Mutating a minibinder against Cas4

The target is the bacterial CRISPR-associated exonuclease Cas4, possibly a single domain of it: MTDDPADNLLMISALQHYAFCPRQCALIHVEQTWAESGRTAEGRIMHEHVHDEGRESRNDIRIERGVPLRSLRLGLIGKADVVEFHRQVDGSWLPFPVEYKRGKPKADDCDKVQLCAQAICLEEMLDAAIPEGALFYGQTRRRLDVVFDEALRRKTEETARCAQELIASGRTPPPVYAKRCESCSLMAECLPKTIQKRRSVKGYLARVLGSEES

The starting binder has 64 residues: MREQLESYLDRLRSFGLSEEALEEFREEFEESLEEFANSDEDPDDIKFALFMLYMYFINNGEPR

Structure prediction before any mutation:
């Protein structure tokens, strides 16, 4: 019996979802709450705009779009929007992945985890070390350079493991309201304020309607 | 280039590509190299094109 990790490949986007919120990841990848409605336009429009402006004539750089990615070690599959291949002194090509996001920079590391996962895939595919890449945020038109240091790599690998385990478990974590929920596309489906309030409503009703608590 | 072809085949094998897919890659690599040898293309562009062939095979080389 083979334990071939290629049979259980997880989309790199699931890591970004897990790093943002494990419940969001489960709602998308276990419950399949919005997969059909949310995936149609996200990268396509931004990809076209950036490529129209980013074409340069340079002998030492090759730019490729929609580069397929795989990691057997982490069980990942996906695509990089853009990879710059920089010719090295020894004639090899070092990848520099660029991920295009529609919105604006987030306070957490979820986009950096996604980008780092892309780099780890490329490293495994090419037997190379890839020290950095970039995020491009379309709403603000800002480029953020990202160094793939040990801390980010550990977080990315842990996120991949945890996302795989969560999805395999078939369980959806309960909602925990936090400020990041205000930017979550699934807030209406998740109901983090309503469900969390139910856990405290018994105490609230006891305090307000008929019980003396302090 | 022969050393590079063998290096690519070793890496494709480690990613679990079937022997049929490895033979397809070898054939495509050798045919492409032969076609490019008869062209005026920049050697660096040829090398990059063969590198990209490898990249696509490592991800798409064996649909099951």
């Amino acid at each position: 019996m083979t334990d071939d990790p290629a049979d259980n490949l997880l989309m790199i986007s699931a890591l970004q979802h897990y790093a943002f919120c494990p419940r969001q990841c489960a709602l998308i990848h276990v419950e399949q709450t919005w997969a059909e409605s949310g995936r149609t336009a996200e990268g396509r429009i931004m990809h076209e705009h950036v490529h129209d402006e980013g074409r340069e004539s340079r002998n030492d750089i090759r730019i490729e779009r929609g580069v397929p990615l795989r990691s057997l070690r982490l069980g990942l599959i996906g695509k990089a929007d853009v990879v710059e291949f920089h010719r090295q002194v020894d004639g090899s090509w070092l990848p520099f992945p660029v991920e295009y996001k529609r919105g604006k920079p987030k306070a957490d590391d979820c986009d950096k985890v996604q980008l780092c996962a892309q780099a780890i895939c490329l490293e495994e595919m090419l037997d190379a070390a890839i020290p950095e890449g970039a995020l491009f945020y379309g709403q603000t038109r800002r480029r953020l350079d990202v160094v793939f240091d040990e801390a980010l790599r550990r977080k990315t690998e842990e996120t991949a493991r945890c996302a795989q385990e969560l999805i395999a478990s078939g369980r959806t974590p309960p909602p925990v309201y936090a400020k990041r929920c205000e930017s979550c596309s699934l807030m209406a489906e998740c109901l983090p304020k309503t469900i969390q309030k139910r856990r405290s409503v018994k105490g609230y009703l006891a305090r307000v309607l008929g019980s003396e608590e302090s | 280039m022969r050393e590079q072809l063998e290096s690519y085949l070793d890496r494709l094998r480690s990613f679990g590509l079937s022997e049929e897919a490895l033979e397809e890659f070898r054939e495509e690599f050798e045919e492409s190299l032969e076609e490019f040898a008869n062209s005026d293309e920049d050697p660096d562009d040829i090398k990059f094109a063969l590198f990209m062939l490898y990249m696509y095979f490592i991800n798409n080389g064996e649909p099951r």

The site on the target combines hydrophobic residues from strands (Pro68, Leu69, Ile77, Phe85, Trp93) and a helix (Met125, Leu126) with the charged Arg62, Glu64, Arg70, Arg87, Glu124 and Asp127. The binder's third helix makes most of the starting contacts, while its first helix lies near target Glu124 and Asp127. All structures and binding changes here come from computer prediction, and none has been measured.

What happens with Phe15→Lys, in the binder's first helix, where the phenylalanine rests against target Arg70, Leu72, Glu124 and Met125?

Result: The mutation is predicted to strengthen binding, and this design becomes the running best. Lys15 forms a salt bridge with target Asp127 and a hydrogen bond to the Glu124 backbone, suggesting that a positive charge suits this spot. The binder also shifts: its Asn59 gains a hydrogen bond to the target backbone while its Arg11 and Tyr54 lose theirs, so the benefit may not be purely local.

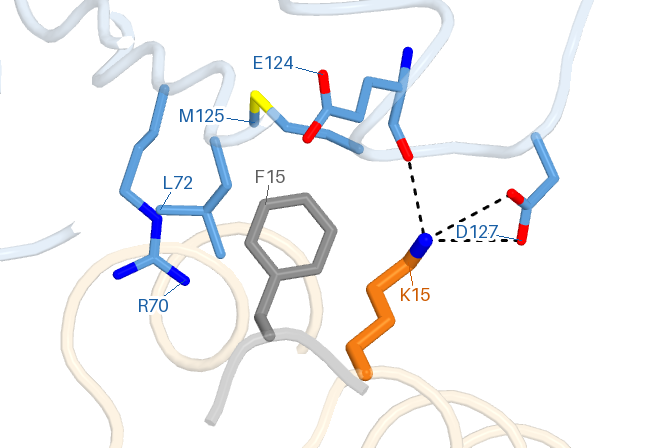
Phe15→Lys, with the old side chain gray, the new one orange, and target Arg70, Leu72, Glu124, Met125 and Asp127 blue. The close-ups each come from a single predicted structure, whose polar contacts are dashed; the text goes by what most predictions agree on, which may be fewer bonds.

How does Phe48→Leu fare in the third helix, where the binder's ring lies against target Arg62, Glu64, Phe85 and Trp93?

Result: It is predicted to destabilize the complex greatly, and no reliable binding arrangement emerges. Leucine is hydrophobic too, but probably cannot replace a broad, flat ring against the target's aromatic residues.

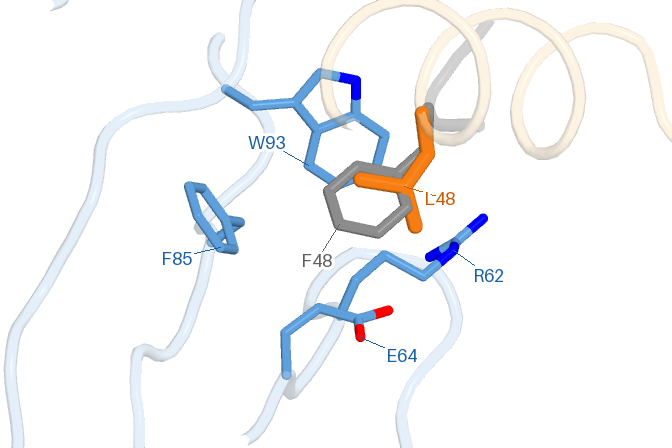
Phe48→Leu, overlaid on the earlier pose, with target Arg62, Glu64, Phe85 and Trp93.

One turn along, binder Phe51 touches target Phe85, Trp93 and Leu126. What does Phe51→Tyr do?

Result: The change is computed to be highly unfavorable, leaving the binder's placement uncertain. Tyrosine adds only a hydroxyl, which may find neither room nor a hydrogen-bond partner among these nonpolar neighbors.

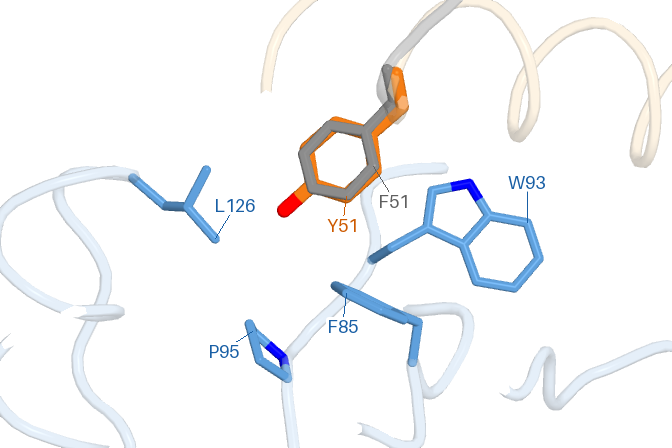
Phe51→Tyr beside target Phe85, Trp93, Pro95 and Leu126.

Late in the third helix, binder Ile58 contacts target Met125, and its backbone hydrogen-bonds to target Arg70. What follows from Ile58→Trp?

Result: This mutation is predicted to weaken binding sharply. Tryptophan lies against target Glu124 and Met125, but the bond to Arg70 disappears, as does binder Lys15's salt bridge. The bulky ring seems to disturb these polar links, and new contacts from binder Arg11, Tyr54 and Met55 do not compensate.

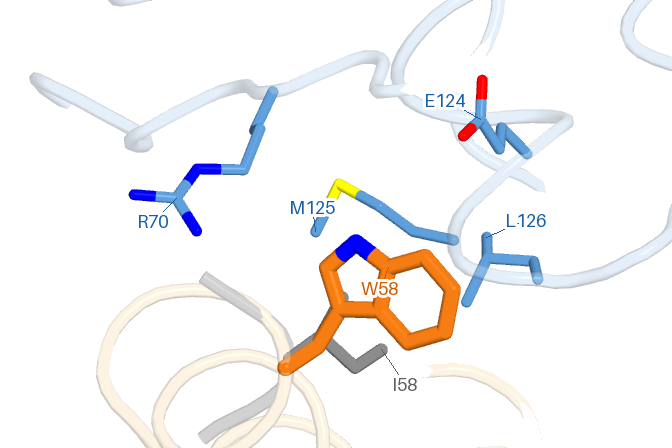
Ile58→Trp among target Arg70, Glu124, Met125 and Leu126.

What about Ile58→Val, which trims the same residue beside target Met125 and Arg70?

Result: Predicted binding is essentially unchanged, and the running best keeps isoleucine. Valine preserves both the Met125 contact and the backbone hydrogen bond, so a compact, branched side chain appears sufficient.

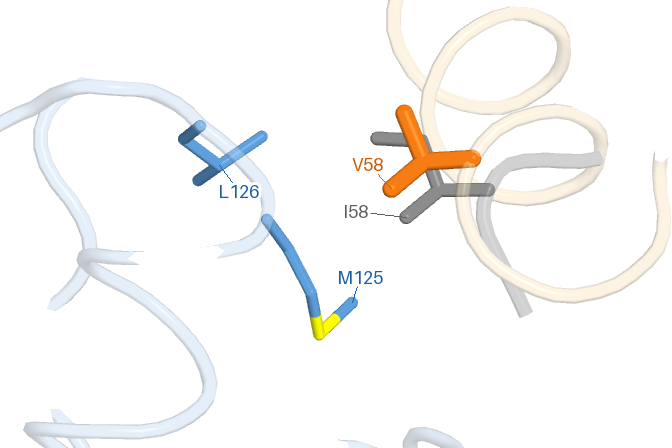
Ile58→Val next to target Met125 and Leu126.

Early in the third helix, binder Asp44 forms a salt bridge with target Arg87. What is the effect of Asp44→Phe?

Result: The mutation is computed to be strongly unfavorable, and the binder cannot be placed with confidence. Losing the charge pair is a likely cause, though the ring's bulk could also matter.

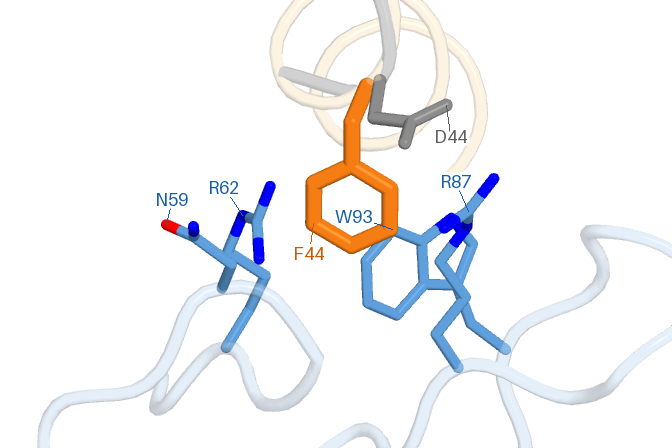
Asp44→Phe, superimposed on the earlier pose, near target Arg62, Arg87 and Trp93.

And if Asp44→Ser puts a small polar residue opposite target Arg87 in place of the aspartate?

Result: This too is predicted to weaken binding greatly, again without a dependable pose. Since small and large replacements both fare badly, the missing negative charge is the simplest explanation.

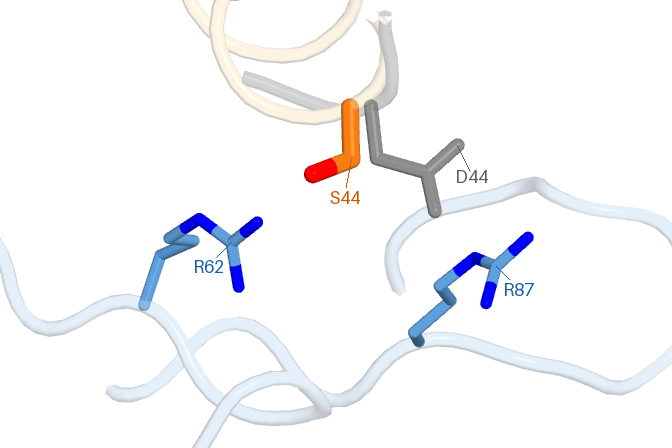
Asp44→Ser, set onto the earlier pose, with target Arg62 and Arg87.

In the third helix, binder Asn59 hydrogen-bonds to the backbone of target Pro68 and touches Pro68, Leu69 and Met125. How does a design with Asn59→Phe compare?

Result: The mutation is predicted to stabilize the complex and joins Lys15 in the running best. The ring settles against target Pro68, Leu69, Arg70 and Ile77, and the residue keeps its backbone hydrogen bond to Arg70. Covering this largely nonpolar patch apparently outweighs losing the side-chain hydrogen bond.

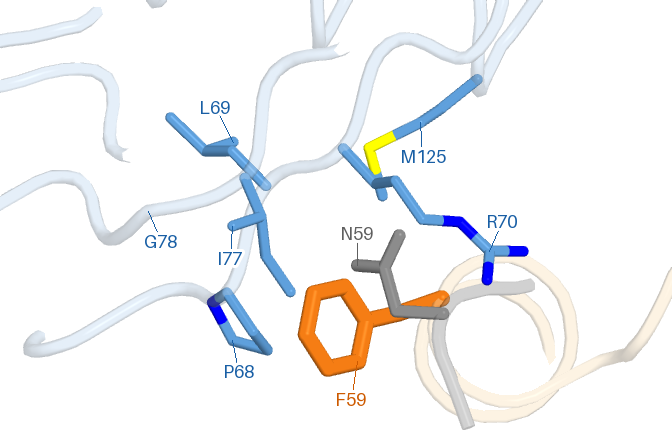
Asn59→Phe with target Pro68, Leu69, Arg70, Ile77 and Met125.

What does Phe48→Arg do where the binder's ring meets target Arg62, Glu64, Phe85 and Trp93?

Result: It is predicted to destabilize the complex severely, and no trustworthy pose is found. Arginine could in principle pair with target Glu64, but losing the ring and bringing a positive charge near Arg62 probably cost more.

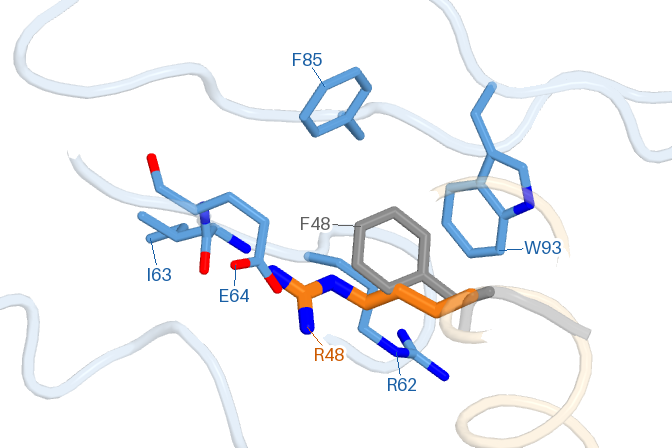
Phe48→Arg, overlaid on the earlier pose, beside target Arg62, Glu64, Phe85 and Trp93.

How about Phe51→Arg, at the binder position facing target Phe85, Trp93 and Leu126?

Result: This design is computed to be very unfavorable, with its docking unresolved. Burying a charge is generally costly, and together with the tyrosine result this suggests that the patch tolerates polar groups poorly.

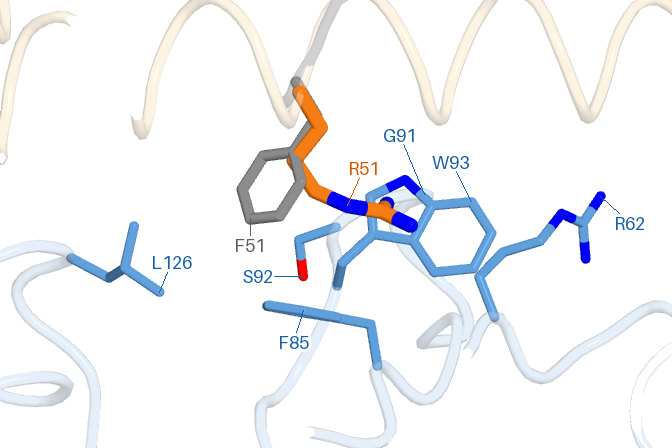
Phe51→Arg, placed on the earlier pose, near target Phe85, Trp93 and Leu126.

Pro63, in the binder's terminal loop, only grazes target Leu72. What comes of Pro63→Arg?

Result: The mutation is predicted to strengthen binding and is carried forward with Lys15 and Phe59. Arg63 sits near target Arg70, where like charges would ordinarily repel, so the contacts do not explain the gain.

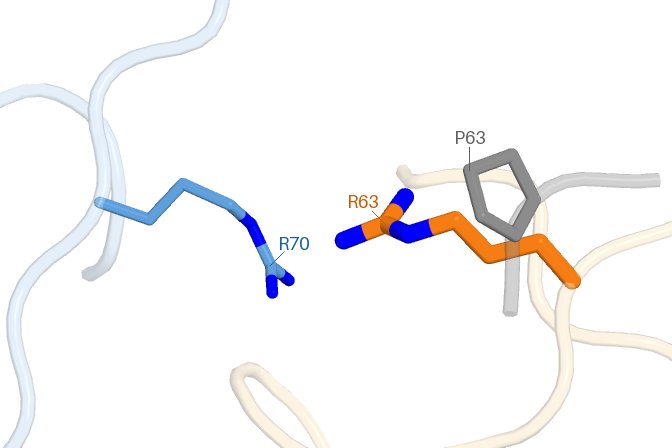
Pro63→Arg near target Arg70, with the old binder laid onto the new pose.

Binder Lys15 now pairs with target Asp127, touches Met125 and hydrogen-bonds to the backbones of Glu124 and Met125. What happens when Lys15→Phe restores the starting residue?

Result: The reversal is predicted to destabilize the complex greatly. The binder shifts, and the ring contacts target Leu72, Glu124 and Met125 without making lysine's polar bonds. Although binder Arg11 regains a hydrogen bond, both directions of this swap suggest that lysine's interactions are worth more than the ring's packing.

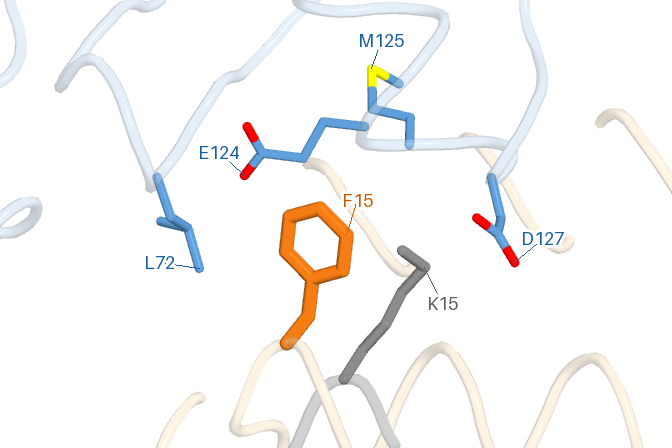
Lys15→Phe beside target Leu72, Glu124, Met125 and Asp127.

How does Asp44→Ser behave in the current running best, where the aspartate still lies against target Arg87 in a salt bridge?

Result: It is computed to be unfavorable, though less severely than before, and Asp44 stays. Serine hydrogen-bonds to target Arg62, and binder Glu62 gains a salt bridge with target Arg70 while nearing the like-charged Glu124. These changes apparently cannot replace the Arg87 pairing. Binder Phe59 and Arg63 may cushion the loss, but their roles cannot be separated.

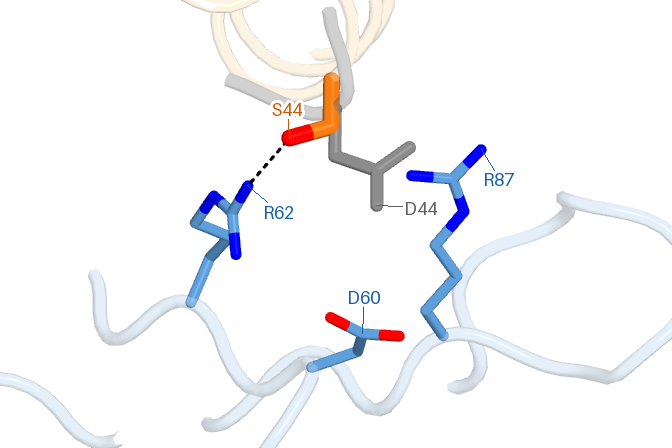
Asp44→Ser with target Asp60, Arg62 and Arg87.

What if Phe48→Glu swaps the binder's ring for an acid next to target Arg62, Glu64, Phe85 and Trp93?

Result: The swap is predicted to weaken binding drastically and yields no credible pose. Glutamate might attract target Arg62, but could also repel Glu64. With hydrophobic, positive and negative replacements all faring poorly, the aromatic ring itself is probably what matters.

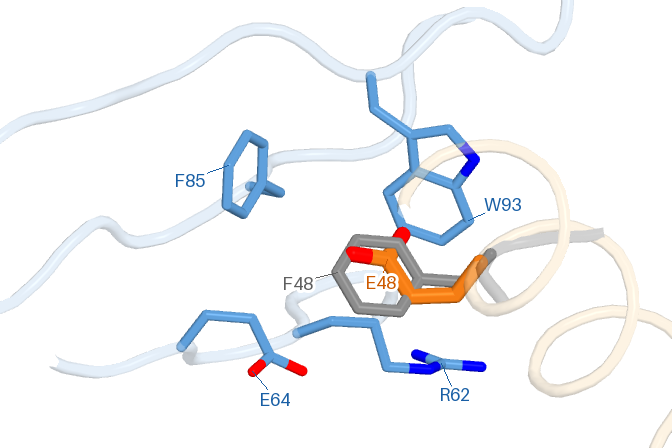
Phe48→Glu, superimposed on the earlier pose, among target Arg62, Glu64, Phe85 and Trp93.

Binder Asp45, in the third helix, makes a salt bridge with target Arg62. What does Asp45→Gly bring?

Result: The mutation is predicted to destabilize the complex and is not kept. Glycine hardly reaches Arg62, although binder Glu62 picks up a contact with target Leu72. The lost salt bridge is the likely cause, and glycine's flexibility may also loosen the helix.

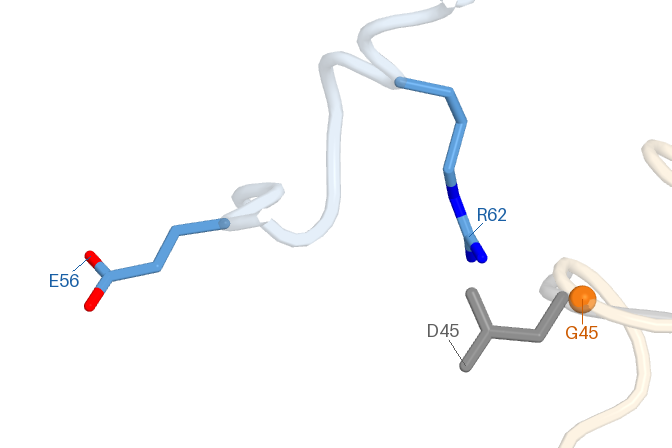
Asp45→Gly near target Glu56 and Arg62.

The best design overall carries Phe15→Lys, Asn59→Phe and Pro63→Arg. Its interface is modelled with confidence, and it is predicted to bind far more strongly than the starting binder.

Its sequence is: MREQLESYLDRLRSKGLSEEALEEFREEFEESLEEFANSDEDPDDIKFALFMLYMYFIFNGERR

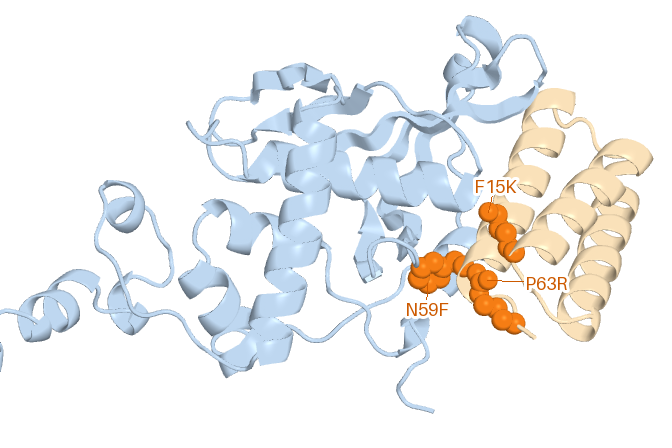
The whole final complex, with the target pale blue, the binder pale orange and the side chains that differ from the start as orange spheres.

What does this target want from a binder? The predictions favor a helix with a nonpolar, aromatic face: binder Phe48 and Phe51 against target Phe85 and Trp93, and binder Phe59 over target Pro68, Leu69 and Ile77. Binder Met52 and Met55 fill out this face, though neither is varied here. At binder position 58, a compact isoleucine or valine suits target Met125.

Around that core, the predictions favor complementary charges, with binder Lys15 meeting target Asp127 and the nearby backbone, and binder Asp44 and Asp45 meeting target Arg87 and Arg62, respectively. They also prefer arginine to proline at binder position 63, for no evident reason. On the binder, they argue against removing the ring at 48, adding polarity at 51, placing a bulky tryptophan at 58, or giving up the charges at 15, 44 and 45.